Side-chain changes in a minibinder against a barstar domain protein

The target was a barstar (barnase inhibitor) domain-containing protein, modelled with this sequence: MTELRVDLRGRRIETMKDFWDALDEPCGLPGWFGRNLDAWSDTIDTRGISEVIDSHDTLVIHVDARGLFAGNGWEARLLAETFDGDVNRLCVHPVA

The starting design was a 78-residue minibinder: MKEIEKMLKVAEKRGMLTKEEVEEIKEEIKKNPKLILEIKRAYKEGNIDLIKKMAANPLVNKLIRVLFYYGGPNFLLQ

Co-folded model of the target and the binder:
Amino acid sequence: MTELRVDLRGRRIETMKDFWDALDEPCGLPGWFGRNLDAWSDTIDTRGISEVIDSHDTLVIHVDARGLFAGNGWEARLLAETFDGDVNRLCVHPVA
Amino acid sequence: MKEIEKMLKVAEKRGMLTKEEVEEIKEEIKKNPKLILEIKRAYKEGNIDLIKKMAANPLVNKLIRVLFYYGGPNFLLQ
């Protein structure tokens, strides 16, 4: 069983654009990837879009609880809902 | 074209399209090799009326849905 671990802690992520920019390379997102939550949900669940993601059994993304993930943003909430918490996990880490 | 085939295959896997619909869409693209360029041009120009006119064909409508859903501006403006 293999895990794709994407650690974005320490990065400045203020917007969904920043989030997509940070994921492009480590998640092997194709240049045509639509950068929307429906496409993202299909990328991690249905699969067939990213060879990097598809070559791993699970995905874990680590982010700091700041900026986009500071706790009250509707976009971050919708993004978190795309992760099932088992195969695909988003770990939001408290910051001092 | 490889990008579009990936989008259609994923759309099939999630139940948005049947296998038969995927093959019919591929045939429609083959019959009209400028179809993708026309969709991209209409999108780039913001020609909503042309998009609606093209979507009157049910297979083209489904193709447009797939392209907008999985690709969006990153694909359509390329």
């Amino acid at each position: 069983m293999t895990e794709l671990r994407v650690d974005l802690r320490g990065r400045r992520i203020e917007t969904m654009k920043d989030f997509w920019d940070a994921l492009d390379e480590p998640c092997g997102l194709p240049g045509w990837f639509g950068r929307n939550l429906d496409a993202w949900s299909d990328t991690i669940d249905t699969r067939g879009i990213s060879e990097v993601i598809d070559s791993h059994d699970t995905l874990v993304i680590h982010v700091d609880a700041r900026g986009l993930f500071a706790g009250n943003g509707w976009e971050a909430r919708l993004l978190a809902e795309t992760f099932d918490g088992d195969v695909n996990r988003l770990c939001v880490h408290p910051v001092a | 074209m490889k990008e579009i085939e990936k989008m259609l295959k994923v759309a099939e896997k999630r139940g948005m399209l049947t296998k038969e619909e995927v093959e019919e869409i591929k045939e429609e693209i083959k019959k009209n090799p400028k179809l993708i360029l026309e969709i991209k041009r209409a999108y780039k120009e913001g020609n909503i009326d042309l998009i609606k006119k093209m979507a009157a064909n049910p297979l083209v409508n489904k193709l447009i849905r797939v392209l907008f859903y999985y690709g969006g501006p990153n694909f359509l403006l390329q």

The site combined the target's acidic helix, bearing D38, A39, D42 and T46, with loops carrying W32 to N36, G48 and I49. Binder residues E3, K6, M7, N74 and F75 surrounded the target's W32, while V10 and K13 lay against its T46. The binder's R14, Y69 and Y70 faced the acidic helix.

All structures and effects described here came from a structure prediction model, and real binding may differ. Each variant was made from the best design so far, called the baseline, and compared with it.

The model suggested that Y70H left affinity far lower than before. In binder helix 5, Y70 had packed against the target's A39, D42 and I49, hydrogen-bonded to D42 and formed a backbone hydrogen bond with G34. Histidine gave no reliable pose, perhaps because its smaller ring could not span these partners.

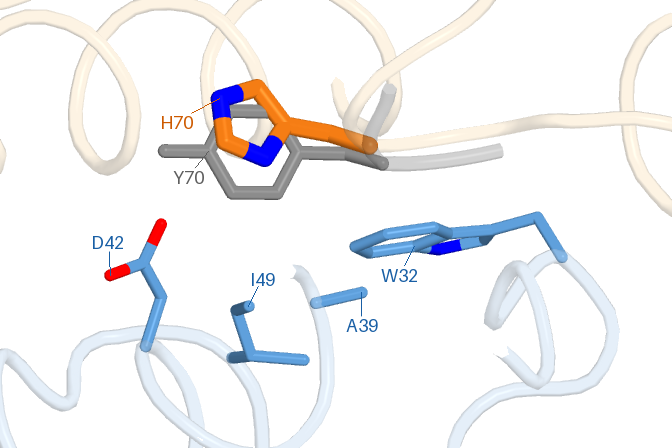
Y70H is overlaid on the baseline pose, with the old side chain gray, the new one orange and target residues W32, A39, D42 and I49 blue. Here and below, any dashes link polar atoms that lie close in one sampled model; the description keeps to bonds found in a majority of the models.

Carrying K6R+F75H, the design was probably a much weaker binder than the baseline. K6 in helix 1 and F75 in helix 6 had both rested on the target's W32, and the variant could not be placed with confidence. A more polar ring may have suited the tryptophan poorly, but the two effects were not separated.

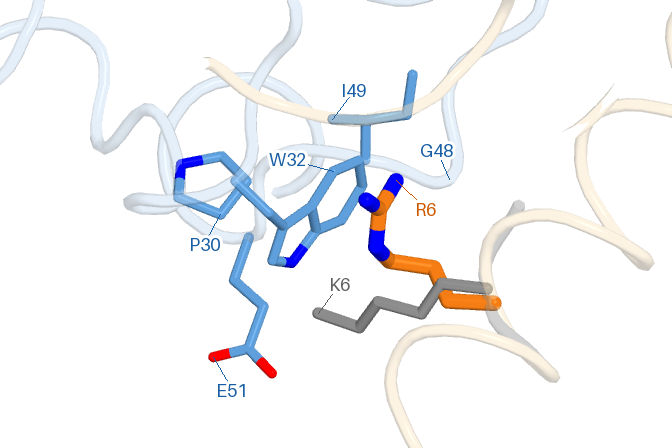
K6R is overlaid on the baseline pose near target W32, G48 and I49.

The R14G variant was predicted to bind far worse than the baseline. Glycine removed the salt bridge from helix 1 to the target's D42, and no dependable complex emerged. Its flexibility may also have loosened the helix.

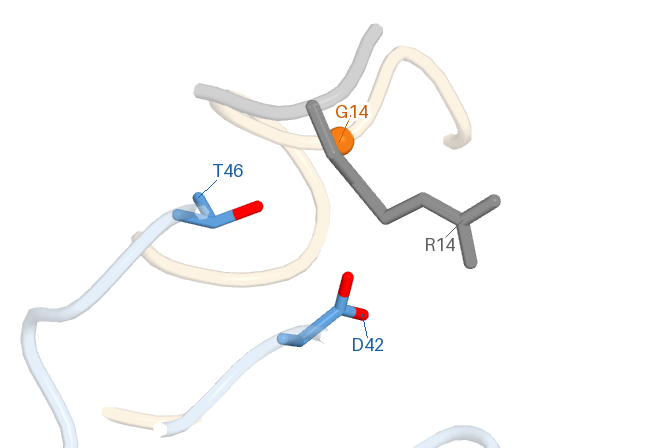
R14G is overlaid on the baseline pose beside target D42 and T46.

The model indicated that E3Y+G71T lowered affinity. E3 in helix 1 had packed against the target's W32, while G71, in a binder loop, only grazed W32, F33 and G34. The new pose was uncertain, so the contacts could not show which mutation was responsible.

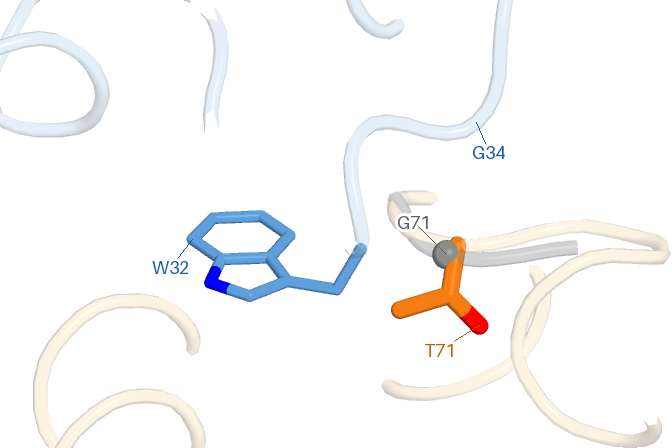
G71T is shown with target W32 and G34.

With Y70Q, the design was expected to bind much more weakly, and its position on the target became uncertain. Glutamine can form hydrogen bonds, but it probably could not replace the aromatic ring against the target's A39 and I49.

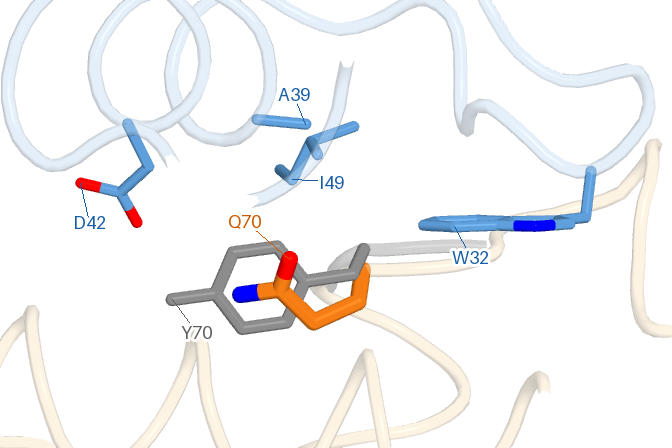
Y70Q is overlaid on the baseline pose among target W32, A39, D42 and I49.

The R14K variant was a better predicted binder and became the baseline. Lysine kept the salt bridge to the target's D42 and also packed against that residue, while the binder's Y69 gained a hydrogen bond to it. The slimmer cation may have let both side chains approach the aspartate.

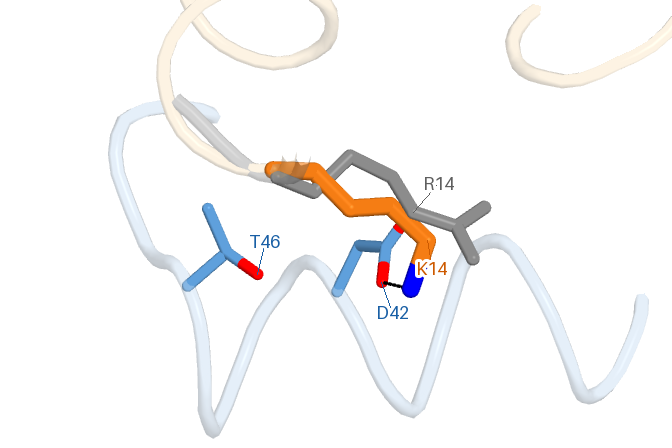
R14K is shown with target D42 and T46.

According to the model, F75K left affinity far below that of the new baseline. The phenyl ring had lain against the target's W32, and lysine yielded no convincing pose. A flexible, charged chain was presumably a poor substitute for that nonpolar surface.

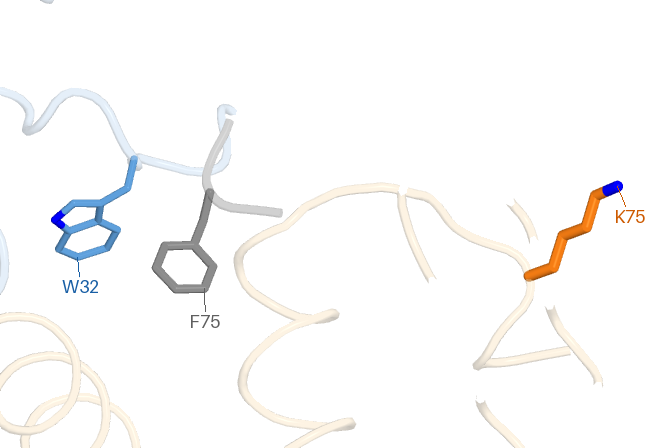
F75K is overlaid on the baseline pose beside target W32.

Carrying K14R+G71F, the binder was probably far weaker. It lost the lysine contacting the target's D42, gained a large ring where glycine had skimmed W32 to G34, and could not be reliably placed. Since K14R merely restored the starting residue, crowding by phenylalanine likely added to the loss.

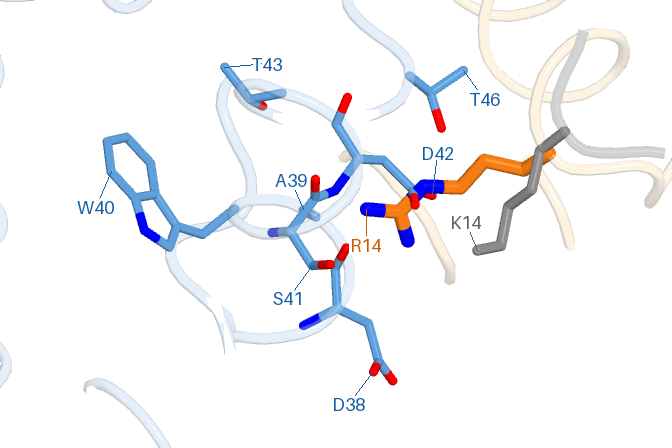
K14R is overlaid on the baseline pose near target residues including D38, D42 and T46.

The F75W variant was a worse binder in the model. Tryptophan still packed against the target's W32, and the binder's N74 and Q78 gained hydrogen bonds to the target backbone at G31. However, V10, Y70 and N74 lost their packing against target T46, A39 and W32, respectively. The larger ring may have shifted the whole binder.

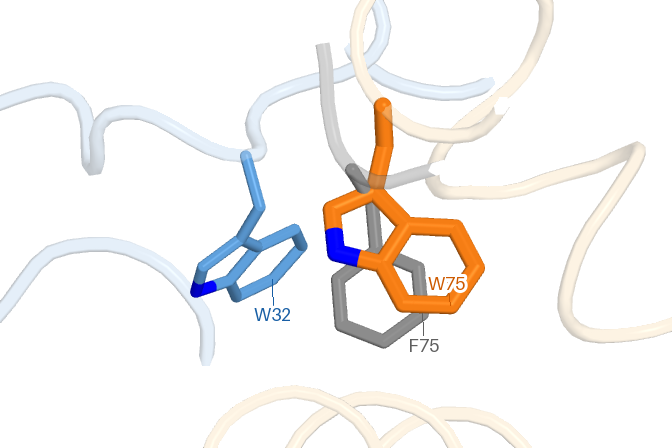
F75W is shown with target W32.

The model suggested that M7Q+Y70D reduced affinity greatly. M7 in helix 1 had touched the target's W32, and Y70 had hydrogen-bonded to its D42. No trustworthy pose remained. Lost nonpolar packing and repulsion between the two aspartates were both plausible causes.

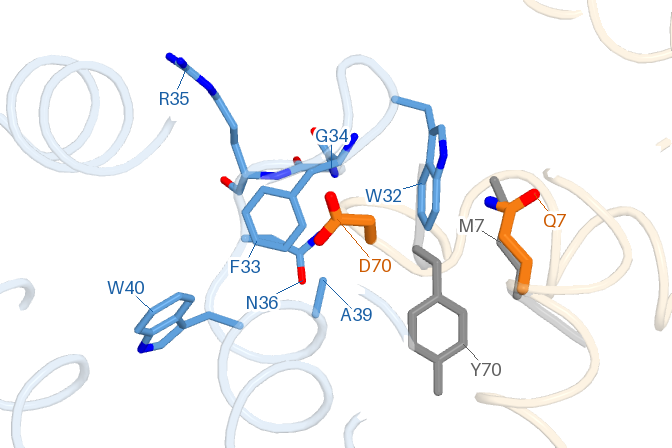
M7Q+Y70D is overlaid on the baseline pose near target residues including W32, G34, N36 and A39.

With G71S, the design was probably a stronger binder, and this mutation joined R14K in the baseline. Serine packed against the target's W32, which glycine had only brushed. This small addition apparently outweighed the loss of K6 packing on W32 and of the hydrogen bonds from Y69 to target N36 and D42.

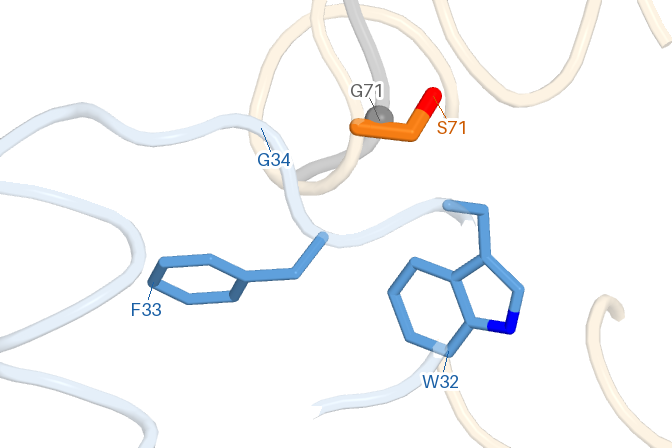
G71S is shown with target W32, F33 and G34.

The M7W+K13S variant was predicted to be a far worse binder. These helix 1 positions had packed against the target's W32 and T46, respectively, and the altered complex was uncertain. Tryptophan may have been too bulky, serine too short, or both.

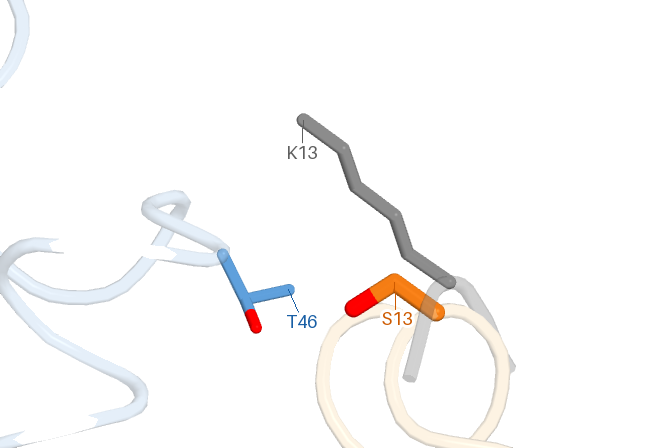
K13S is overlaid on the baseline pose beside target T46.

In the model, Y70F left affinity far lower than before and gave no reliable pose. Phenylalanine kept the ring but lacked the hydroxyl, suggesting that the hydrogen bond to the target's D42 mattered and that aromatic packing alone was insufficient.

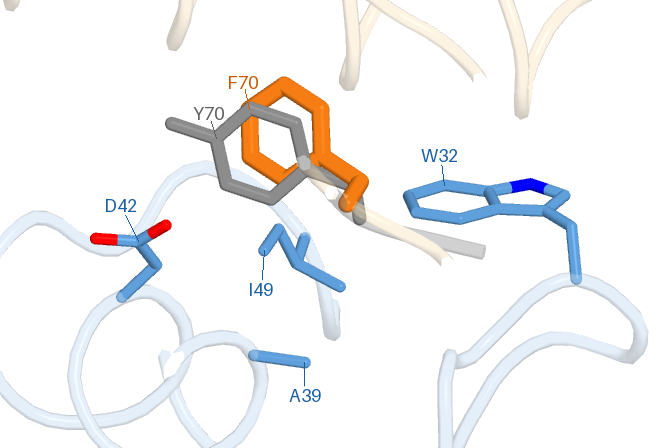
Y70F is shown with target W32, A39, D42 and I49.

Carrying M7Y, the design was expected to bind far more weakly. Methionine had fitted against the target's W32, whereas the tyrosine variant could not be positioned confidently. A rigid ring may not have fitted the space occupied by the flexible chain.

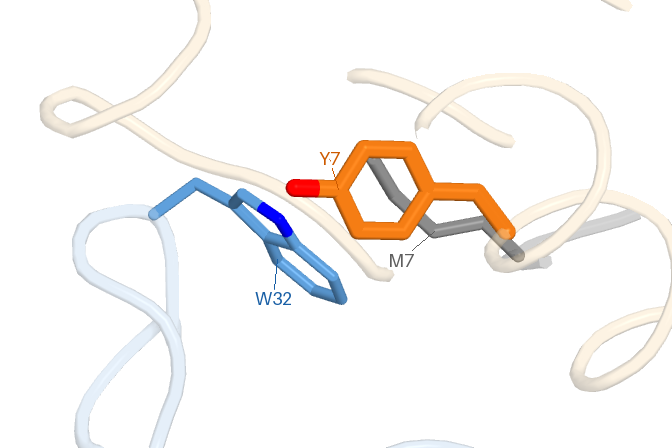
M7Y is overlaid on the baseline pose beside target W32.

The K6R+Y69R variant was a better predicted binder, and both mutations were kept. In helix 5, Y69 had only packed against the target's D38. R69 retained that contact, formed salt bridges with D38 and D42, and regained the backbone hydrogen bond to N36. The binder's K6 had rested on target G48 and I49, whereas R6 packed against W32 and hydrogen-bonded to the G48 backbone.

Elsewhere, the binder's G72 and N74 gained hydrogen bonds to the target backbone at W32 and G31, respectively, while S71 and N74 lost packing on W32, and V10 on T46. Charge pairing with the acidic helix was a plausible reason for the gain, but neither mutation was tested alone.

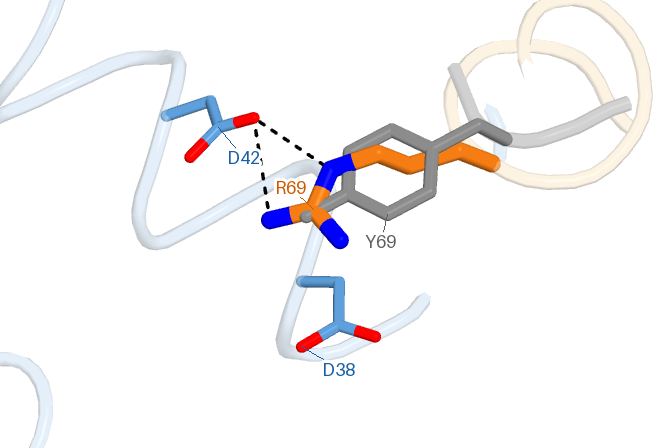
Y69R is shown with target D38 and D42.

The model suggested that K13L+Y70R left affinity far lower, with no dependable pose. K13 had packed against the target's T46 and donated a hydrogen bond to its backbone, which a leucine side chain cannot do. Arginine offered charge near the target's D42 but sacrificed the tyrosine ring, so either change could have been costly.

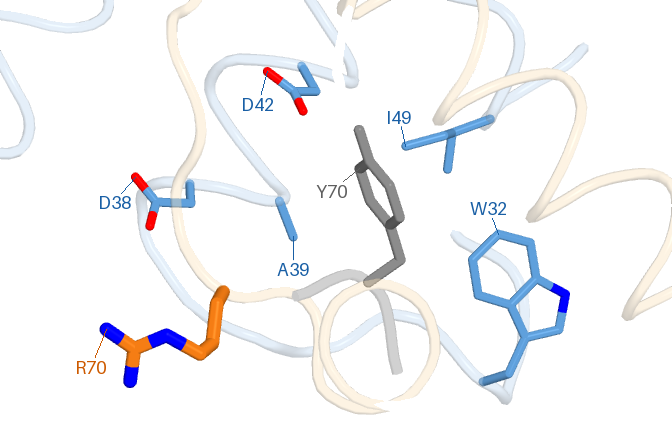
Y70R is overlaid on the baseline pose among target W32, D38, A39, D42 and I49.

The best design overall carried K6R+R14K+Y69R+G71S and was predicted to bind far better than the start, with a confidently modelled interface: MKEIERMLKVAEKKGMLTKEEVEEIKEEIKKNPKLILEIKRAYKEGNIDLIKKMAANPLVNKLIRVLFRYSGPNFLLQ

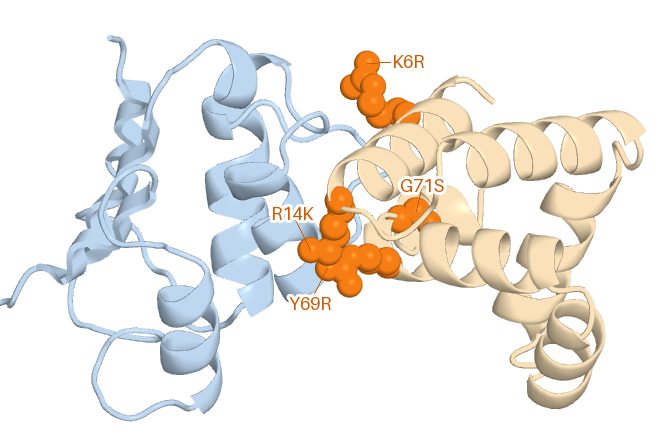
The final complex is shown with the target pale blue, the binder pale orange and the side chains that differ from the start as orange spheres.

Taken together, the predictions favored a binder that met the target's D38 and D42 with positive charge, supplied by lysine rather than arginine at binder position 14 and by arginine at 69, introduced together with R6. They strongly favored tyrosine at 70, probably for both its ring and its hydroxyl, since every variant that replaced it fared far worse. Nearby, the binder's V10 covered target G48 and I49, and K13 held T46, although neither was varied alone.

Around the target's W32, the predictions favored flexible methionine at binder position 7, phenylalanine at 75 and a small serine at 71, with E3 and R6 completing the packing. They argued against glycine at 14, large rings at 7, and lysine or tryptophan at 75. Less certainly, because the evidence came from paired mutations, they also argued against side chains larger than serine at 71.